# Side-chain changes in a minibinder against a bacterial secondary thiamine-phosphate synthase enzyme

The target was a bacterial secondary thiamine-phosphate synthase enzyme: MLKEFTIQTPSEGFVTITKQVAQIVEQCHGEKRLCHVFVPHTTAGVTINENADPDVVKDMLLALNHMVPDLAYQHGEGNSPAHVKASLVGSSVSVPIVNGTLYLGTWQGIYFCEFDGPRQRKFCVNIL

Starting binder: GALDLSDPEIRRRMEAMERRYNNADDDNIEANHVAFVRRAIEEGLSREEMDEVLRALLRLVEKHGLSPEVRDFLEFALRRLHQ

A model of the two together, with the target as the first chain:
Amino acid sequence: MLKEFTIQTPSEGFVTITKQVAQIVEQCHGEKRLCHVFVPHTTAGVTINENADPDVVKDMLLALNHMVPDLAYQHGEGNSPAHVKASLVGSSVSVPIVNGTLYLGTWQGIYFCEFDGPRQRKFCVNIL
Amino acid sequence: GALDLSDPEIRRRMEAMERRYNNADDDNIEANHVAFVRRAIEEGLSREEMDEVLRALLRLVEKHGLSPEVRDFLEFALRRLHQ
């Protein structure tokens, strides 16, 4: 089962998508073992991290922006840092499905990571 | 686990909190607190693990100025955990 979503994103930030993903898992009947989330963009990604303290995301963005300096990049669009950050977080995550639900640790949430917004973006949820 | 939804008072309070936040956005920190407690109970955490979770959530209530209802629920759960 494959479902595509459209979301509106900030200029830069992590958007919680755990609920949307969990709803698709719930709607999928039959045997299901794996949930795959894929971001079909070159300047956005997806990651799993703590979703309890919003300061964790603030710190991650602060650190990512420090790790990816403003260099003399050659890409004409001027968004090379966004491409690098998207590559560092990655374009997909896989979460086991156990007893019909996402197998996430107590603190884990699923984040859509925007590095070159605001934009209308897509992500795909594939249940295997 | 150390807390269990077969306990009617735990279940009643859990369900009441979930109804309170049933239309909340995914980014709502209070709704997420409620969801994390349910996840922790269903995971079957030990007394020590559940204590750590509840106290961590209470620290976030203080840090971010969350509602008294969330605080009261977490404190109730913590008292029930330790009888």
């Amino acid at each position: 089962m494959l479902k595509e979503f459209t979301i509106q994103t900030p200029s830069e930030g992590f958007v919680t998508i755990t609920k949307q993903v969990a709803q698709i898992v719930e709607q999928c009947h039959g045997e299901k073992r794996l949930c795959h989330v894929f971001v079909p963009h070159t300047t956005a990604g997806v990651t799993i991290n703590e979703n309890a303290d919003p300061d964790v995301v603030k710190d991650m963005l602060l650190a990512l922006n420090h790790m990816v300096p403003d260099l003399a990049y050659q890409h004409g669009e001027g968004n090379s840092p966004a491409h690098v950050k998207a590559s560092l977080v990655g374009s997909s995550v896989s979460v086991p499905i156990v007893n019909g639900t996402l197998y996430l640790g107590t603190w884990q949430g699923i984040y859509f990571c925007e590095f070159d917004g605001p934009r209308q973006r897509k992500f795909c949820v594939n249940i295997l | 686990g150390a807390l269990d939804l077969s306990d009617p008072e735990i279940r009643r309070r859990m369900e009441a909190m979930e109804r309170r936040y049933n239309n909340a956005d995914d980014d709502n920190i209070e709704a997420n607190h409620v969801a994390f407690v349910r996840r922790a109970i269903e995971e079957g955490l030990s007394r020590e693990e559940m204590d750590e979770v509840l106290r961590a959530l209470l620290r976030l209530v203080e840090k971010h100025g969350l509602s008294p209802e969330v605080r009261d629920f977490l404190e109730f759960a913590l008292r029930r955990l330790h009888q």

Every structure and binding outcome here came from computed predictions, not from measurement.

1. The first trial made the change Ala56→Arg in binder helix 3, where alanine rested against the target's Trp107. The predicted binding verdict was an improvement. Arginine kept the tryptophan contact and added a salt bridge to the target's Glu50, probably because its long chain could lie along the ring while delivering a positive charge. This variant became the template, the best design so far and the basis for further changes.

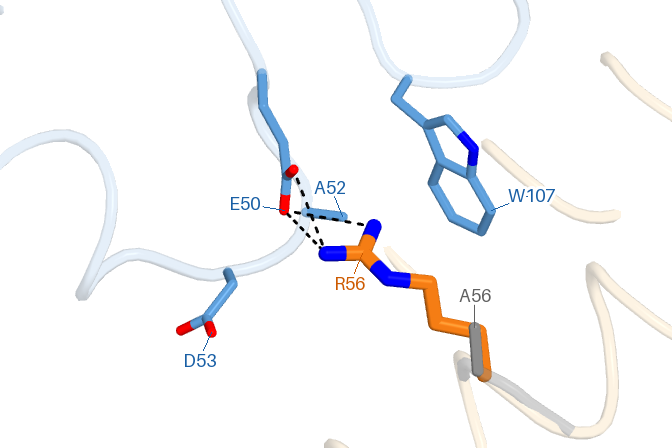
Ala56→Arg, with the old side chain in gray, the new one in orange, and target residues Glu50, Ala52, Asp53 and Trp107 in blue. These views use one predicted model apiece and draw its polar contacts as dashes; a bond that most other predictions lack is treated as absent in the text.

2. Leu60→Tyr replaced a helix 3 leucine that lay against the target's Ala52 and Asp53. In predicted binding, the advantage went to the template. Tyrosine kept those contacts and hydrogen-bonded to target Glu50, but binder Lys63 lost its salt bridge to Asp53. The ring may have been too bulky here, at a cost the new bond could not repay.

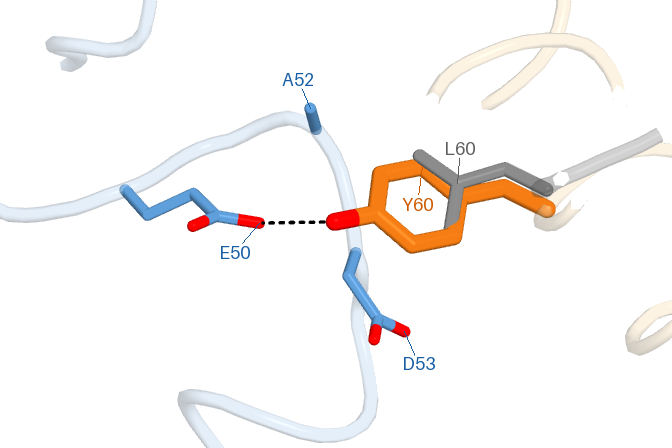
Leu60→Tyr beside target residues Glu50, Ala52 and Asp53.

3. Asp25→Glu lengthened a binder loop residue that had no lasting contact with the target. The variant showed no change in computed affinity and was set aside. Glutamate also failed to engage the target, which likely explains the tie.

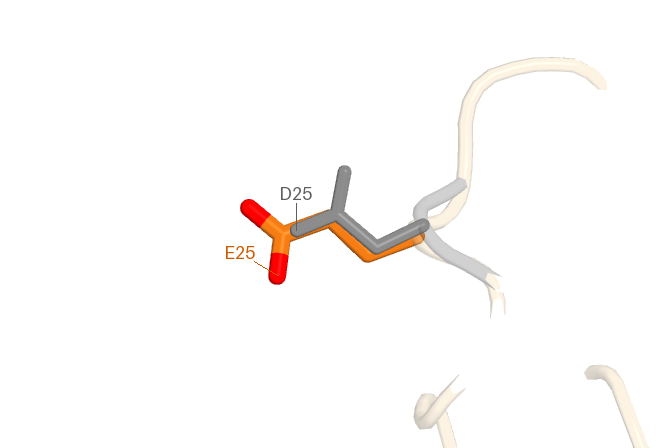
Asp25→Glu, with no target residue near enough to be drawn.

4. Asp27→Asn removed the charge from a loop residue that hydrogen-bonded to the backbone and side chain of target Thr16. Introduced into the template, it produced no net change in predicted binding. Asparagine held only the backbone bond. Elsewhere, binder Asp26 gained a hydrogen bond to target Gln20, while binder Arg39 lost its packing, and Glu43 its hydrogen bond, with target Thr106. These shifts may have balanced out, and the template stood.

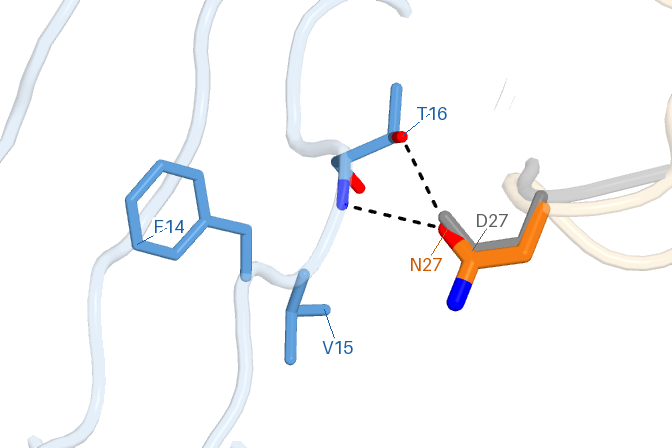
Asp27→Asn beside target residues Phe14, Val15 and Thr16.

5. Leu60→Phe put an aromatic ring where leucine met the target's Ala52 and Asp53. Predicted binding worsened greatly, and leucine stayed. The complex could not be modelled reliably, so there were no new contacts to interpret. Together with the tyrosine result, this suggested that the site accommodates a branched aliphatic chain better than a large, flat ring.

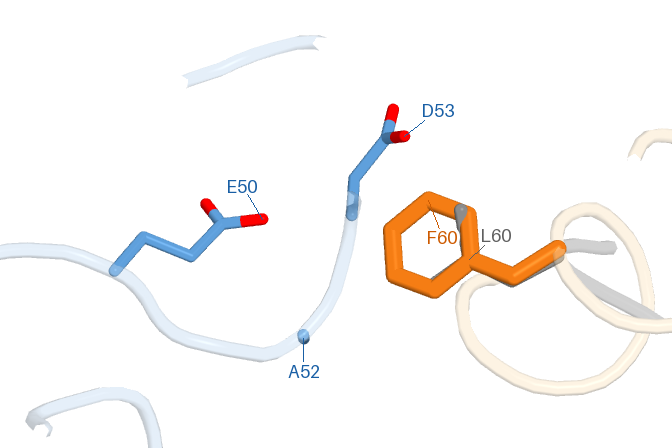
Leu60→Phe with target residues Glu50, Ala52 and Asp53.

6. Phe36→Ile changed a helix 2 residue that leaned on the target's Asn51 and Ala52. Against the template, the predicted advantage went to the variant. Isoleucine touched target Ala52 and Trp107, while binder Asn32 settled against target Asn51 and hydrogen-bonded to its backbone. Binder His33 likewise bonded to the Ala52 backbone. The smaller side chain probably let the helix sit closer to this target loop, and Ile36 was carried forward.

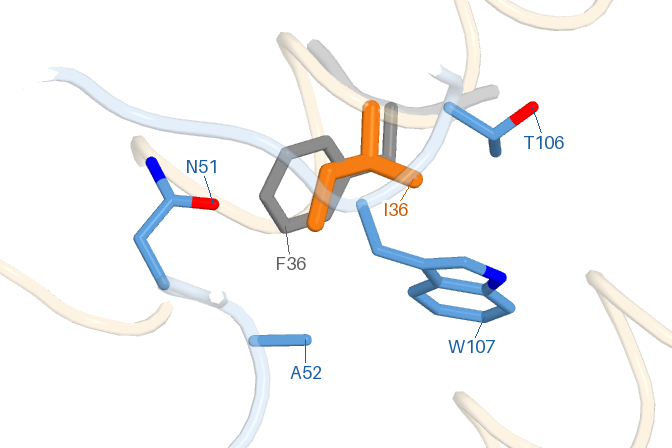
Phe36→Ile among target residues Asn51, Ala52, Thr106 and Trp107.

7. Asn32→Met replaced the helix 2 residue that now touched target Asn51 and bonded to its backbone. Computed affinity was unchanged, so asparagine stayed. Methionine still touched Asn51 but made no hydrogen bond, and binder His33 lost its hold on target Ala52. Binder Glu43 gained a bond to the target's Thr106 backbone, which may have compensated.

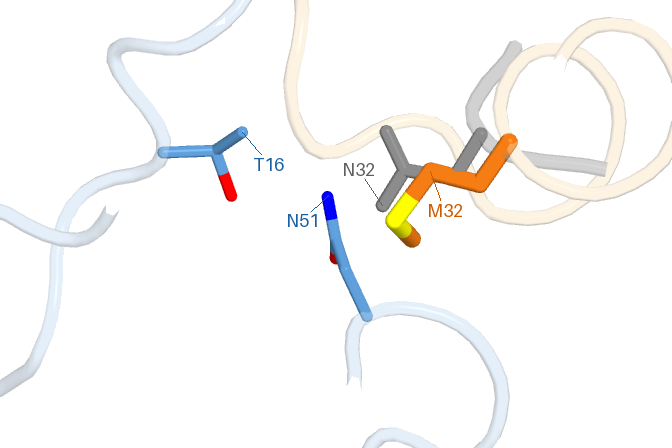
Asn32→Met near target residues Thr16 and Asn51.

8. Asp27→His altered the loop residue that, in this template, touched target Val15 as well as hydrogen-bonding to Thr16. The change produced no net shift in modelled binding and was not kept. Histidine only grazed the target's Val15, Thr16 and Gln20. The lost bonds were perhaps worth little, as often happens when water can take their place.

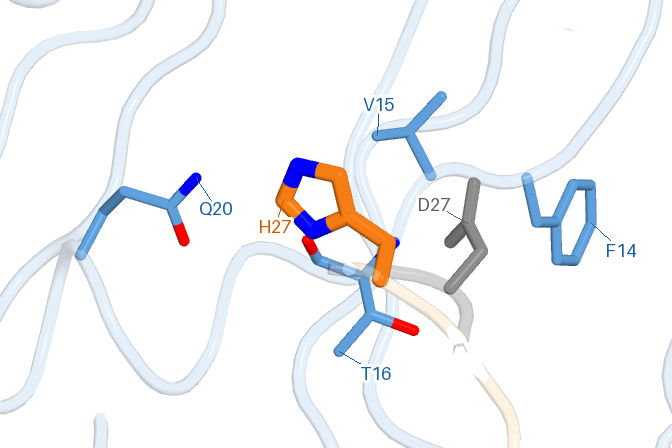
Asp27→His with target residues Phe14, Val15, Thr16 and Gln20.

9. Lys63→Arg exchanged positive side chains in helix 3, where lysine formed salt bridges with the target's Asp53 and Asp55. Predicted binding held steady, and the template was retained. Arginine paired with Asp55 alone, suggesting that the bridge to Asp53 was dispensable.

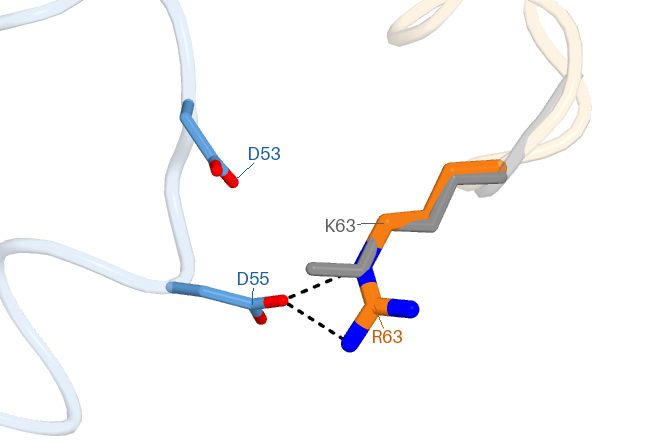
Lys63→Arg beside target residues Asp53 and Asp55.

10. Asn32→Thr placed a short, branched residue where asparagine met target Asn51 and bonded to its backbone. The predicted comparison with the template was a tie, and the change was dropped. Threonine kept the packing without the bond, and binder His33 no longer rested on target Ala52. As with methionine, the backbone bond appeared unnecessary.

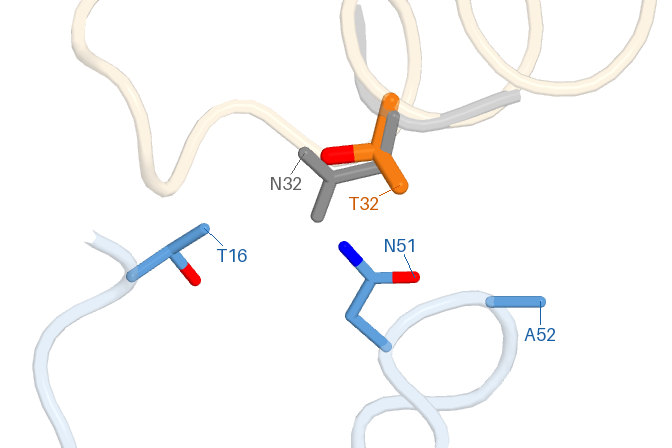
Asn32→Thr near target residues Thr16, Asn51 and Ala52.

11. Lys63→Tyr removed the charge that paired with the target's Asp53 and Asp55. The variant showed no change in predicted affinity and was not adopted. Tyrosine merely brushed Asp55. Salt bridges can contribute little overall because charged groups must shed water to pair, and that may have applied here.

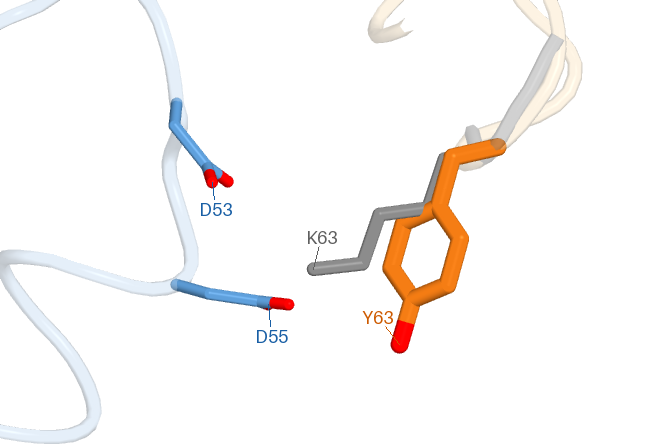
Lys63→Tyr with target residues Asp53 and Asp55.

12. Val53→Asp introduced a charge into binder helix 3, where valine nestled against the target's Thr106 and Trp107. It produced a loss in predicted binding, so valine stayed. Aspartate touched only Trp107, although binder Glu43 gained a hydrogen bond to the Thr106 backbone. The likely cost was trading nonpolar packing for a carboxylate with no charged partner on the target.

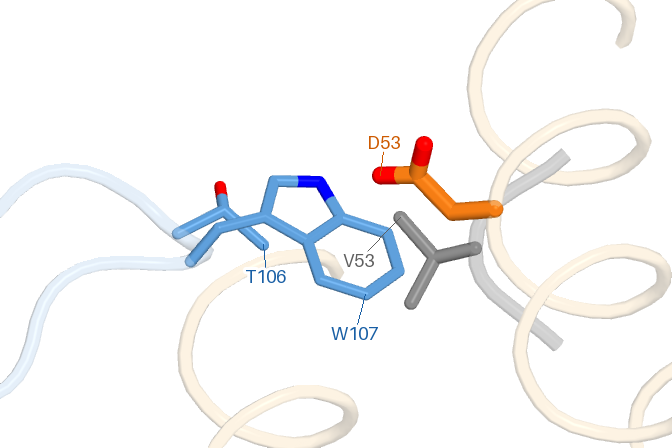
Binder Val53→Asp beside target residues Thr106 and Trp107.

13. Asp26→Tyr replaced a binder loop residue that hydrogen-bonded to target Gln20. The computed verdict was steady binding, which left the template as it was. Tyrosine gave up that bond and lay against target Val15, apparently an even exchange.

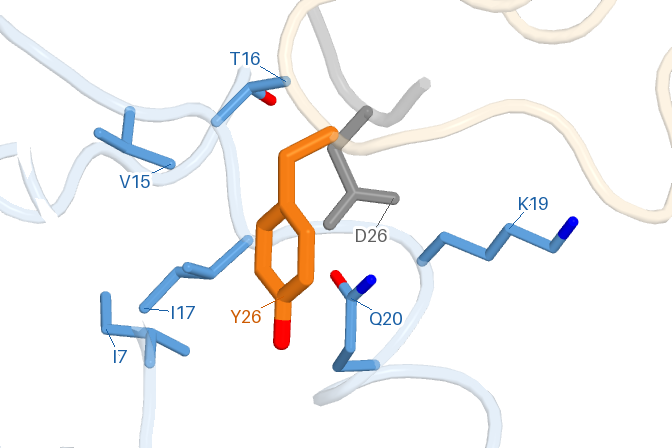
Asp26→Tyr with nearby target residues, including Val15, Thr16, Lys19 and Gln20.

14. Lys63→Met substituted an uncharged chain of similar shape for the lysine that bridged to target Asp53 and Asp55. Variant and template tied in predicted binding, and lysine remained. Methionine made only a glancing contact with Asp55, strengthening the inference that this position did not depend on charge.

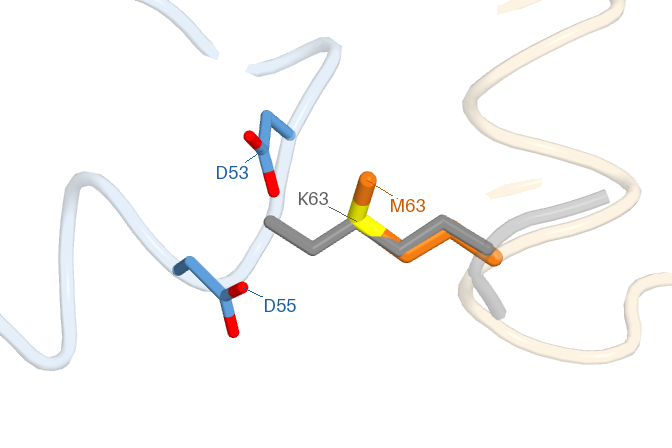
Lys63→Met near target residues Asp53 and Asp55.

15. His33→Gln changed the helix 2 residue that touched target Ala52 and hydrogen-bonded to its backbone. Modelled affinity did not change, and histidine was kept. Glutamine made no persistent contact, while binder Asn32 traded its packing and backbone bond at target Asn51 for a side-chain bond. The histidine's contacts therefore seemed minor or replaceable.

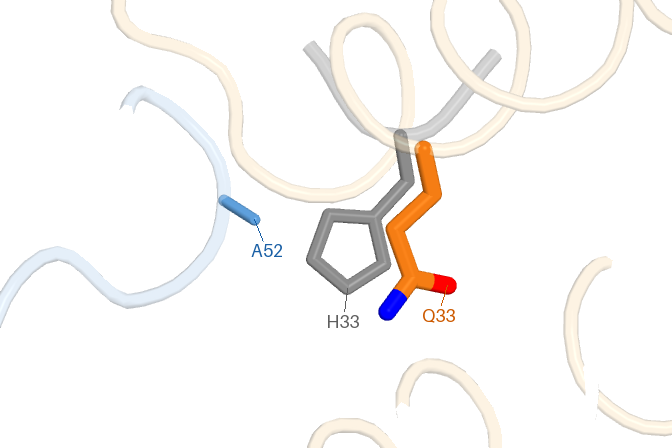
His33→Gln beside target residue Ala52.

16. Ala24→Asp and Leu60→Met were made together. The loop alanine had only skimmed target Lys19, and the leucine sat against target Ala52 and Asp53. The pair produced a loss in predicted binding and was discarded. Asp24 had no stable target contact, Met60 kept leucine's partners, and binder Glu43 gained a bond to the target's Thr106 backbone. These contacts did not explain the loss, and neither change could be blamed alone.

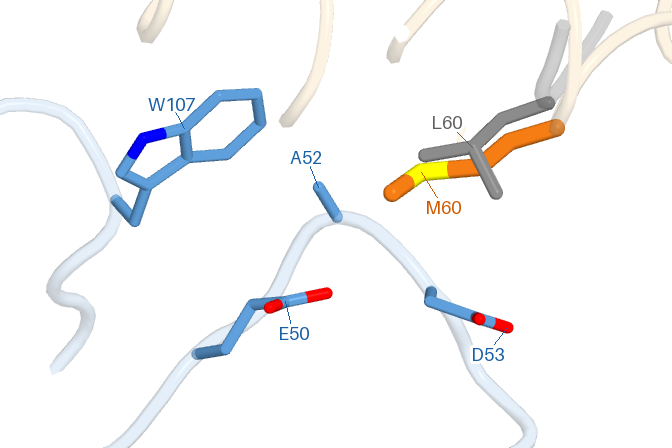
Leu60→Met with target residues Glu50, Ala52, Asp53 and Trp107.

17. Asp26→Pro replaced the loop aspartate that hydrogen-bonded to target Gln20. Predicted binding improved. Proline rested on target Thr16, and binder Asn32 moved its hydrogen bond from the backbone of target Asn51 to the side chain. Since tyrosine had also offered packing here without a gain, proline may have helped by stiffening the loop in a suitable shape. Pro26 joined the template.

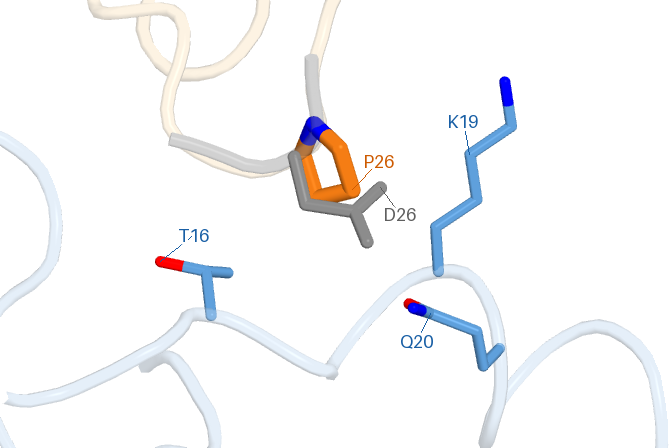
Asp26→Pro near target residues Thr16, Lys19 and Gln20.

18. Asp27→Asn was combined with Glu43→Asp. The loop aspartate had hydrogen-bonded to the backbone and side chain of target Thr16, and the helix 2 glutamate to target Thr106. The predicted advantage went to the variant, and both changes were kept. Asn27 preserved the Thr16 bonds and also reached the backbone of target Phe14. Asp43 only brushed target Leu104, and the backbone of binder Asn22 lost a bond to target Lys19. Unlike aspartate, asparagine can donate a hydrogen bond, which may have mattered beside Pro26. However, it had only tied in an earlier template, and Glu43→Asp was never tried alone, so the credit could not be divided.

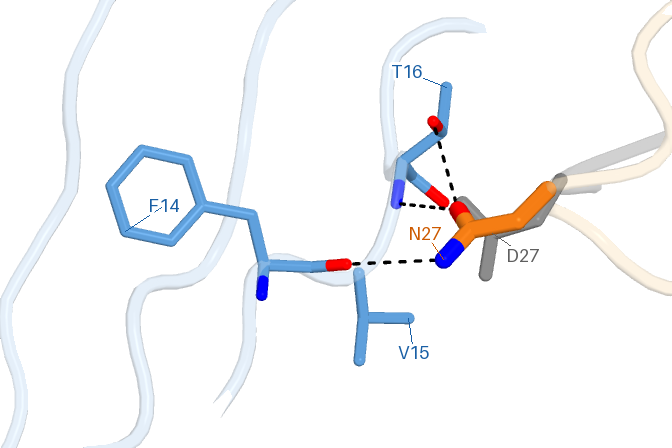
Asp27→Asn with target residues Phe14, Val15 and Thr16.

The best design overall carried Asp26→Pro, Asp27→Asn, Phe36→Ile, Glu43→Asp and Ala56→Arg. It ranked far above the start in predicted binding, and its interface was modelled with confidence.

Final binder: GALDLSDPEIRRRMEAMERRYNNADPNNIEANHVAIVRRAIEDGLSREEMDEVLRRLLRLVEKHGLSPEVRDFLEFALRRLHQ

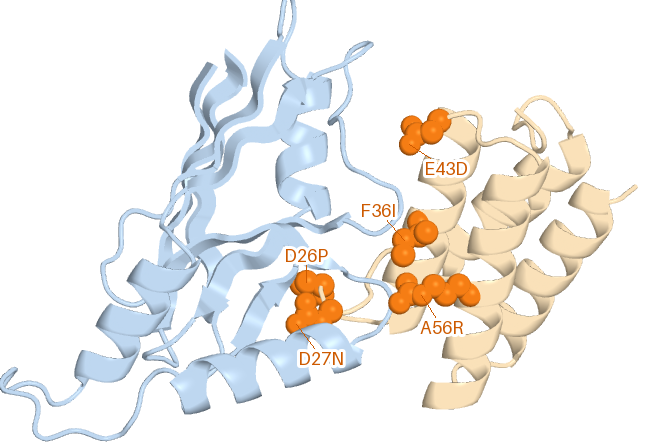
The whole final complex, with the target in pale blue, the binder in pale orange, and the side chains that differ from the start as orange spheres.

For this target, the predictions favor a binder that covers Trp107 and the stretch from Glu50 to Pro54 with well-fitted, largely aliphatic side chains. Binder Ile36, Val53 and Leu57 gathered around the tryptophan, Leu60 lay on target Ala52 and Asp53, and the long, positive Arg56 combined tryptophan packing with a salt bridge to target Glu50. Along the target strand from Phe14 to Thr16, they favor proline at binder position 26, with Asn27 supported only in company with Asp43.

Other contacts persisted but went untested. Binder Arg39 bonded to the backbone of target Gly105, Thr106 and Gln108, while binder Ile29 and His64 touched target Pro54, with the histidine also bonding to target Asp53. Binder positions 25, 32, 33 and 63 tolerated every replacement tried, even when polar contacts disappeared. The predictions argue against aromatic rings at binder position 60, phenylalanine in place of isoleucine at 36, aspartate at 53, and the pairing of Asp24 with Met60.